The target is the N-terminal methionine N(alpha)-acetyltransferase NatE from Ecdysozoa.

Target sequence: MAPSENAENVANDNSKNQCEINGEPFVMKNEPREARCVGRCDMELGDVTHHNVEQLRRLNQAVFPVAYNDKFYKEIVTAGELAKLAYFNDIVVGGVCCRIDTQNGIRRLYIMTLGTLAPYRRLGIGTMLLEHVFVLCDKDPTIDNIYLHVQVFFQI

Starting binder: QLPYLEVTLRPSDDADPDEVTIEDLEVDGVKVRVALRPLRRSGRIWRPDISLRSAESPAELADHNFVLQDELGIEVEVEQ

Every structure and binding effect described here is computed, not measured.

## Variant 1

How does Val67Lys, in the binder's helix, compare with the starting design, the first reference?

Prediction: It ranks about the same. Valine only grazes target Leu114, so little packing is at stake. Lysine brings its positive charge near target Arg121 without evident cost.

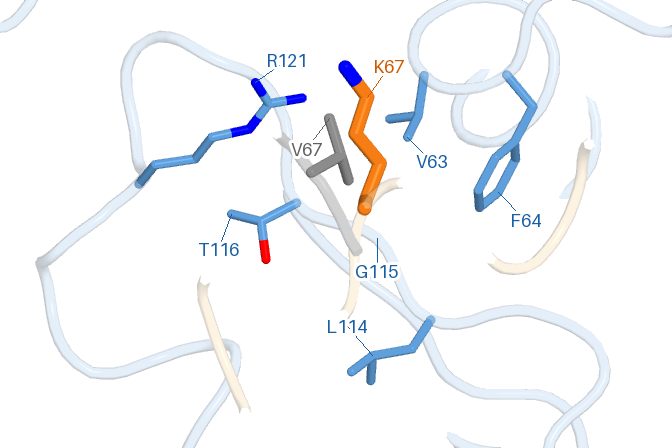
Val67Lys near target Leu114 and Arg121, with the old side chain gray, the new one orange and target residues blue. The close-ups each come from a single predicted structure, whose polar contacts are dashed; only those that persist from model to model count as bonds in the text.

## Variant 2

What follows from Leu9Met + Asp63Glu, in the first strand and a loop?

Prediction: Predicted affinity holds steady. Methionine, hydrophobic like leucine, keeps the packing against target Phe134 and Ile146 and the backbone hydrogen bond to Ile146. Binder position 63, previously without a stable partner, just reaches target Val66.

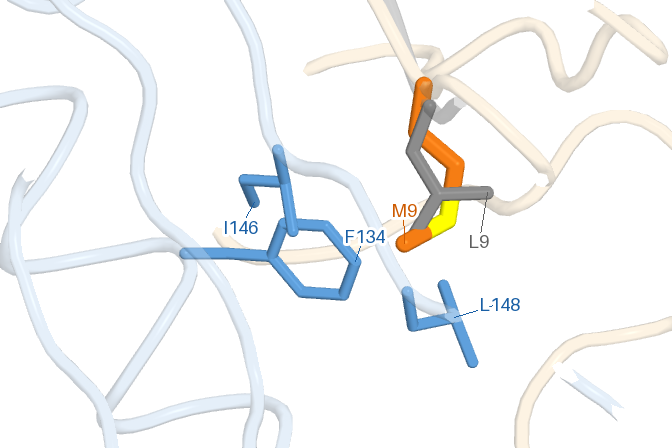
Leu9Met with target Phe134, Ile146 and Leu148.

## Variant 3

What does Arg10Thr do in the first strand?

Prediction: The ranking hardly moves. Threonine gives up a salt bridge to target Asp144 and packing against Asn145, which suggests these contacts contribute little.

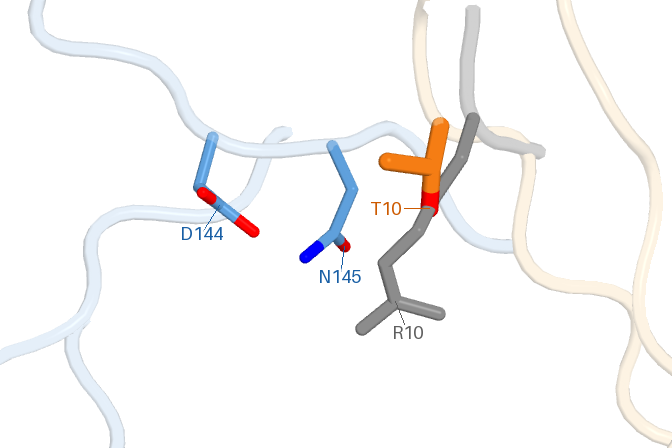
Arg10Thr beside target Asp144 and Asn145.

## Variant 4

How does the loop substitution Leu61Arg fare?

Prediction: It ranks level with the reference. Neither side chain makes lasting contact with the target in this pose.

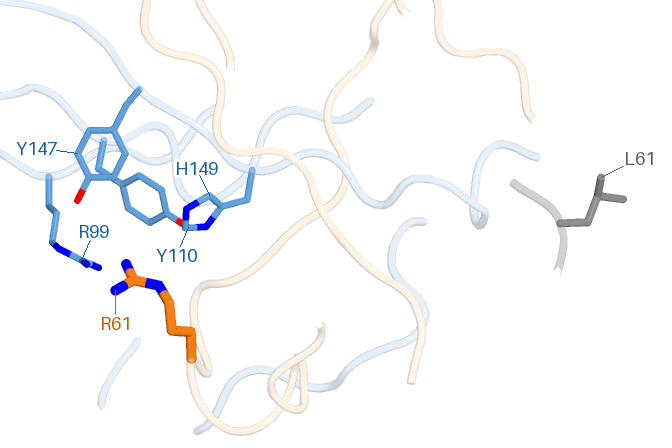
Leu61Arg near target Tyr110 and His149, with the old binder overlaid on the new pose.

## Variant 5

What happens with Ser42Ala + Phe66Arg, in a loop and the helix?

Prediction: Predicted affinity rises, and this becomes the reference. Alanine loses serine's hydrogen bond to target Asp138 but keeps a backbone bond to Glu131, and its methyl group meets Val135 as well as Phe134. Binder position 66 goes from brushing target Arg121 to lying against Phe64 and Phe153. The pose also shifts, and neither substitution can be credited alone.

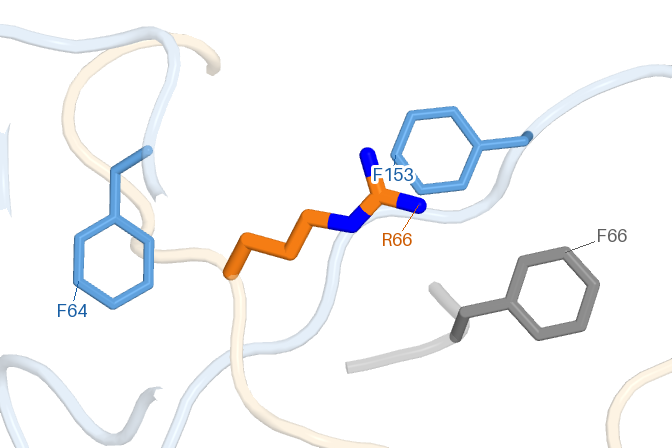
Phe66Arg with target Phe64 and Phe153, the old binder overlaid on the new pose.

## Variant 6

Where does Val32Trp + Trp46Val, in the third and fifth strands, rank?

Prediction: It ranks far worse. Binder Trp46 spans target Phe134 and Ile146, whereas valine reaches only Phe134. Binder Trp32 gains packing against target Val152, but the pose moves and binder Ala42 loses its hydrophobic contacts. Either lost aromatic coverage or new bulk could be responsible.

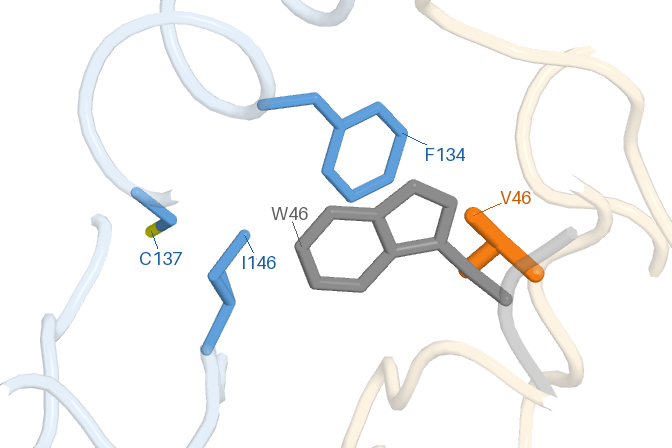
Trp46Val with target Phe134, Cys137 and Ile146.

## Variant 7

What is the effect of Arg10Thr + Arg66Ala?

Prediction: Predicted affinity is essentially unchanged. The salt bridge to target Asp144 goes again. In a shifted pose, binder position 66 trades packing against target Phe64 and Phe153 for a backbone hydrogen bond to Leu114. Neither arginine appears essential.

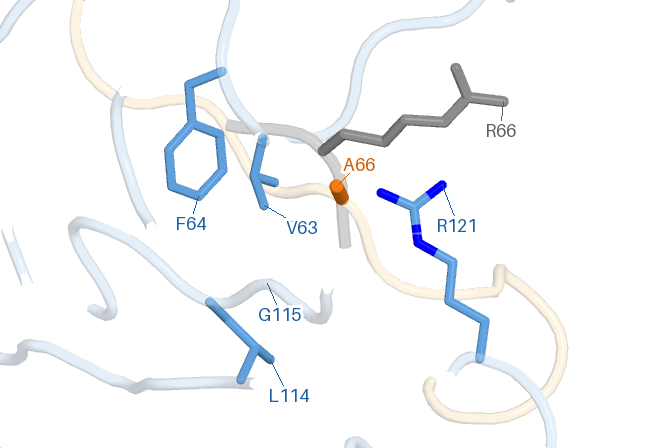
Arg66Ala near target Phe64 and Leu114, the old binder overlaid on the new pose.

## Variant 8

How does Arg44Lys + Val67Tyr, in the fifth strand and the helix, compare?

Prediction: It ranks about the same. Lysine preserves the positive charge and the salt bridge to target Asp138. Tyrosine loses valine's packing against target Leu114 and Leu148, but as the pose adjusts, binder Leu68 meets target Leu148, perhaps compensating.

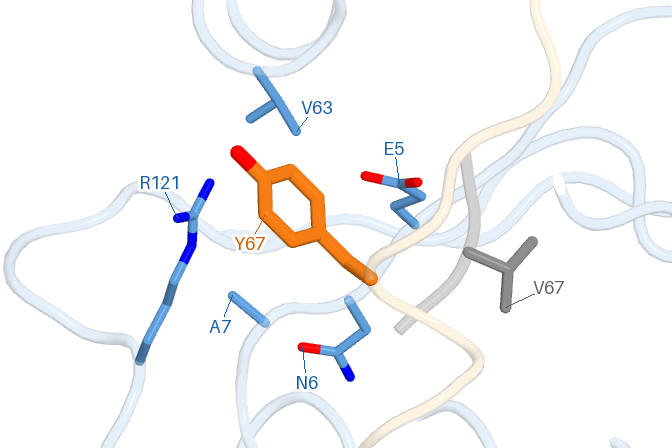
Val67Tyr near target Val63 and Arg121, the old binder overlaid on the new pose.

## Variant 9

What does Thr8Ser do in the first strand?

Prediction: It ranks better and becomes the reference, carrying Ala42 and Arg66 with it. Threonine hydrogen-bonds to target Arg108 and rests against Asn145, while serine only skims them, so local contacts do not explain the gain. Removing a methyl group may let the binder settle differently: in the new pose, binder Ala62 meets target Phe64 and binder Asp63 hydrogen-bonds to the backbone of target Gln151.

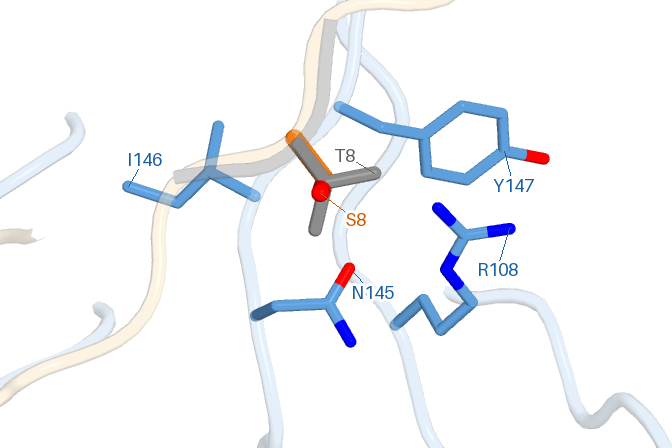
Thr8Ser with target Arg108, Asn145, Ile146 and Tyr147.

## Variant 10

What comes of Val7Ile + Leu68Tyr, in the first strand and the helix?

Prediction: Predicted affinity falls sharply. Isoleucine retains valine's backbone bond and packing with target Leu148. Tyrosine loses leucine's contact with target Val150, and binder Asp63 lets go of target Gln151. A poor fit for the larger, more polar ring is the likelier cause, though it is not tested alone.

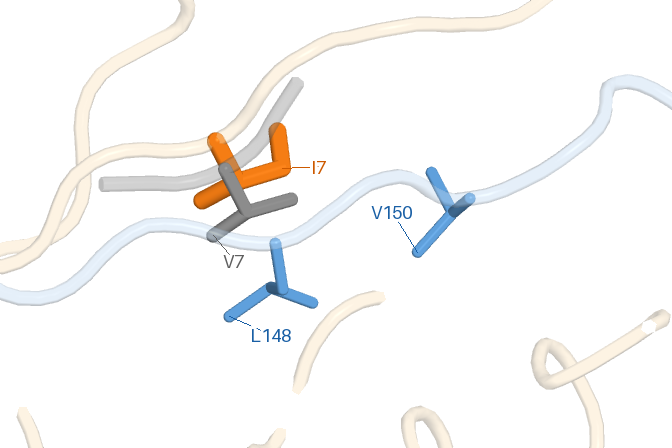
Val7Ile beside target Leu148 and Val150.

## Variant 11

How does Leu2Tyr + Arg66Gln, near the N-terminus and in the helix, fare?

Prediction: The ranking barely changes. Tyrosine abandons leucine's contact with target Phe154. Glutamine still lies against target Arg121, without arginine's like charge. These effects may be small or may cancel.

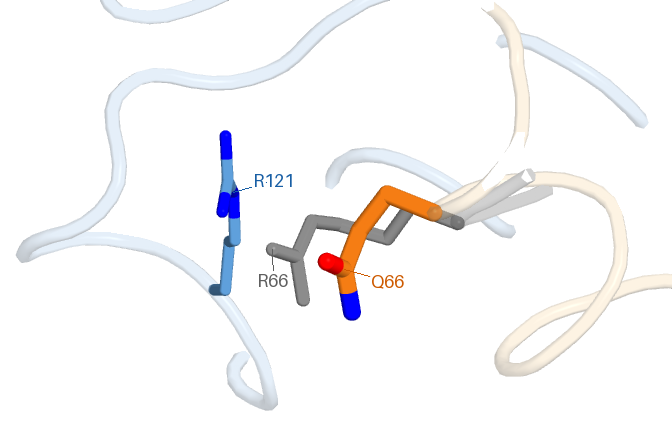
Arg66Gln beside target Arg121.

## Variant 12

What happens with Arg41Gln + Glu60Ile, in the fourth strand and a loop?

Prediction: It ranks worse. Glutamine keeps arginine's packing against target Phe134, and isoleucine engages target Tyr68, which glutamate only brushes. The cost may lie elsewhere, since binder Ala42 and Asp63 lose their hydrogen bonds to target Glu131 and Gln151, respectively.

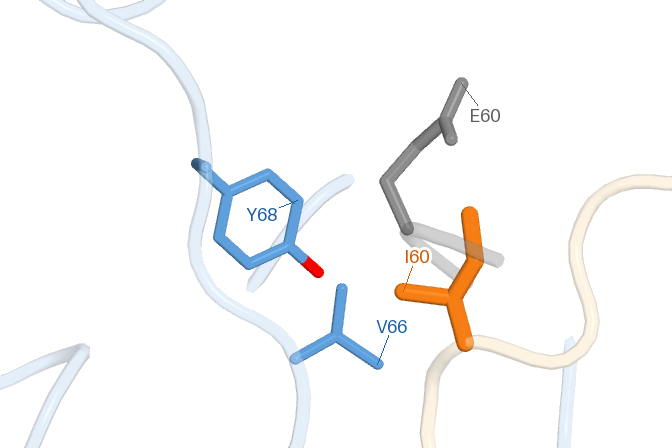
Glu60Ile with target Val66 and Tyr68, the old binder overlaid on the new pose.

## Variant 13

Where does Glu6Asp + Leu61Tyr, in the first strand and a loop, rank?

Prediction: It is roughly even with the reference. The shorter aspartate loses the salt bridge to target Arg108 and the hydrogen bond to His149. Tyrosine exchanges leucine's contact with target His149 for a patch formed by Tyr68, Phe72, Tyr110 and Met112, possibly offsetting that loss.

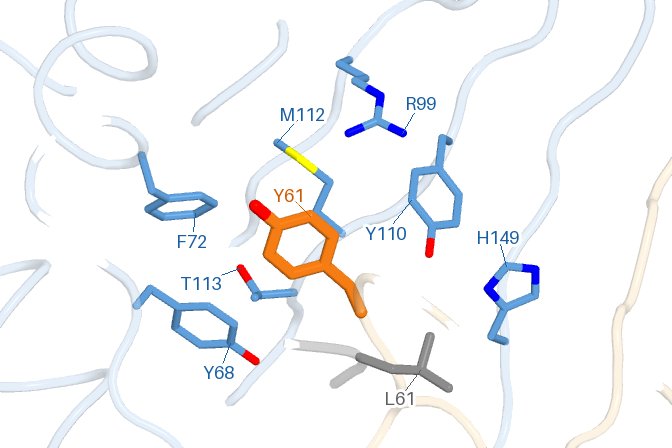
Leu61Tyr among target Tyr68, Phe72, Tyr110 and Met112.

## Variant 14

What follows from Tyr4Phe + Glu71Asp, in the first strand and the helix?

Prediction: Predicted affinity falls. Either aromatic ring rests against target His149. Aspartate keeps a hydrogen bond to target Thr127 but loses glutamate's packing there and its bond to that residue's backbone, suggesting that reach matters.

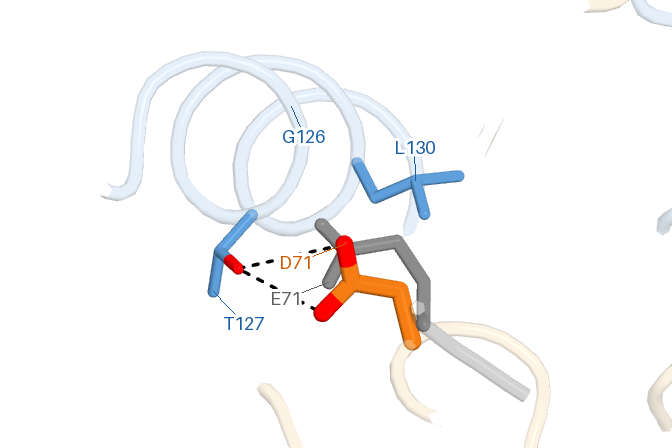
Glu71Asp with target Gly126, Thr127 and Leu130.

## Variant 15

How does Ala62Leu + Asp63Glu, in the loop before the helix, compare?

Prediction: The pair ranks worse. Binder position 62 moves from target Phe64 to Gln151, while position 63 swaps its bond to target Gln151 for contact with Pro65. Binder His64 also loses hydrogen bonds to target Leu114 and His149. Asp63Glu is tolerated in variant 2, which points toward leucine's bulk, although the pose there differs.

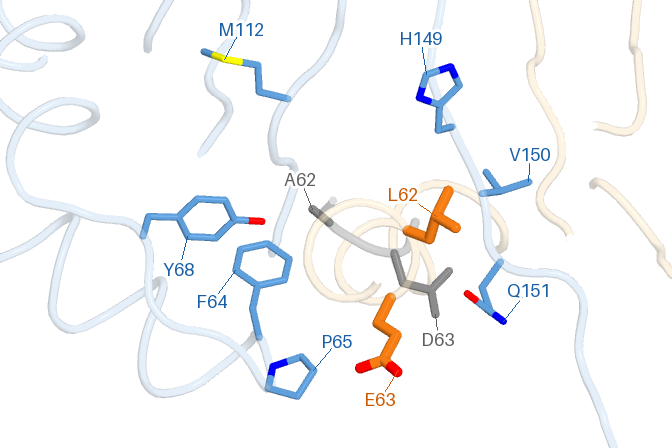
Ala62Leu + Asp63Glu near target Phe64, Pro65 and Gln151.

## Variant 16

What does Leu39Ile + Glu60Thr, in the fourth strand and a loop, do?

Prediction: Predicted affinity falls. Isoleucine sits more closely against target Phe134 than leucine does, and threonine, like glutamate, makes only glancing contacts. Binder Asp63 again loses its hold on target Gln151, so a disturbed loop may be responsible.

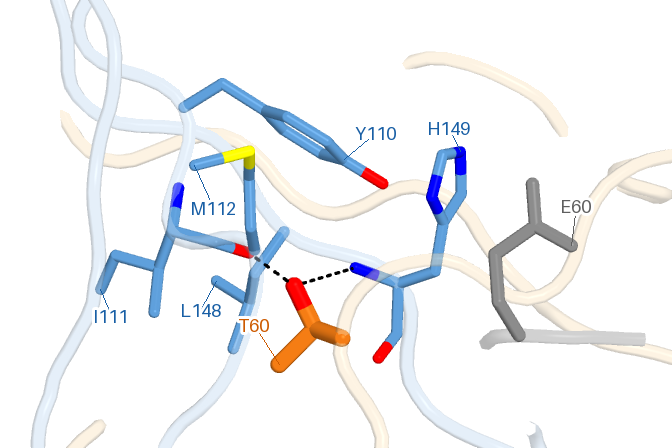
Glu60Thr near target Tyr110, Ile111 and Met112, the old binder overlaid on the new pose.

## Variant 17

What is the effect of Glu60Phe + Arg66Trp?

Prediction: It ranks far worse. Phenylalanine finds no stable partner, and tryptophan replaces packing against target Arg121 with a light touch on Leu114. The pose shifts, separating binder Asp63 from target Gln151 and binder Val30 from target Phe154. Both rings seem to add bulk without useful packing.

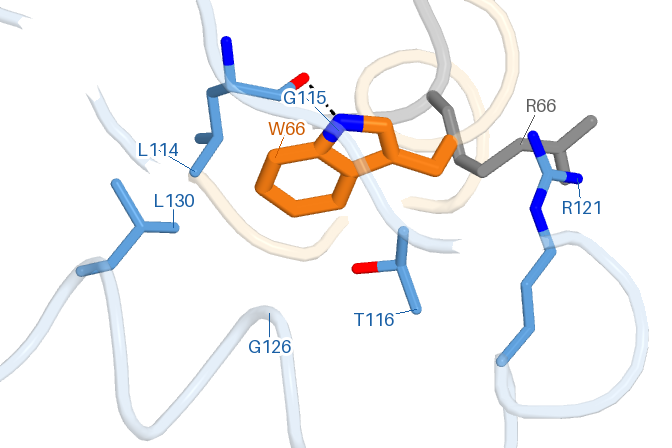
Arg66Trp near target Leu114 and Arg121.

## What the target wants

The best design is variant 9, which carries Thr8Ser + Ser42Ala + Phe66Arg and ranks far better than the start, with a confidently predicted interface.

Final binder: QLPYLEVSLRPSDDADPDEVTIEDLEVDGVKVRVALRPLRRAGRIWRPDISLRSAESPAELADHNRVLQDELGIEVEVEQ

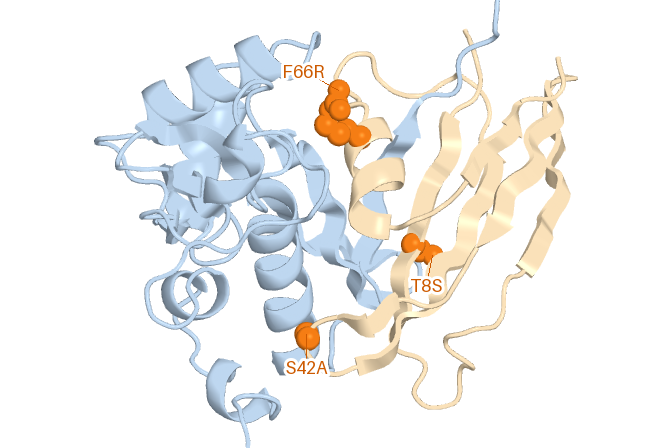
The final complex, with the target pale blue, the binder pale orange and side chains that differ from the start as orange spheres.

The predictions favor a binder strand whose Leu5, Val7 and Leu9 pair through the backbone with target Val150, Leu148 and Ile146, with serine preferred over threonine at binder position 8. Around target Phe134, they favor hydrophobic cover from a small Ala42 and a large Trp46 on the binder, with a positive residue at 44 facing target Asp138.

In the binder's helix, the favored design places aliphatic Leu68 against target Val150 and uses the length of Glu71 to reach target Thr127. The preceding binder loop keeps Glu60 and a compact Ala62, while Asp63 and His64 hydrogen-bond to the target's backbone. Binder positions 10, 61 and 67 are more forgiving, as is 66 with alanine or glutamine.

The predictions argue against replacing Glu60, shortening Glu71, shrinking Trp46, or adding bulk at binder positions 62 and 68. Each of these cautions comes from paired substitutions, so the blame on any one position remains an inference.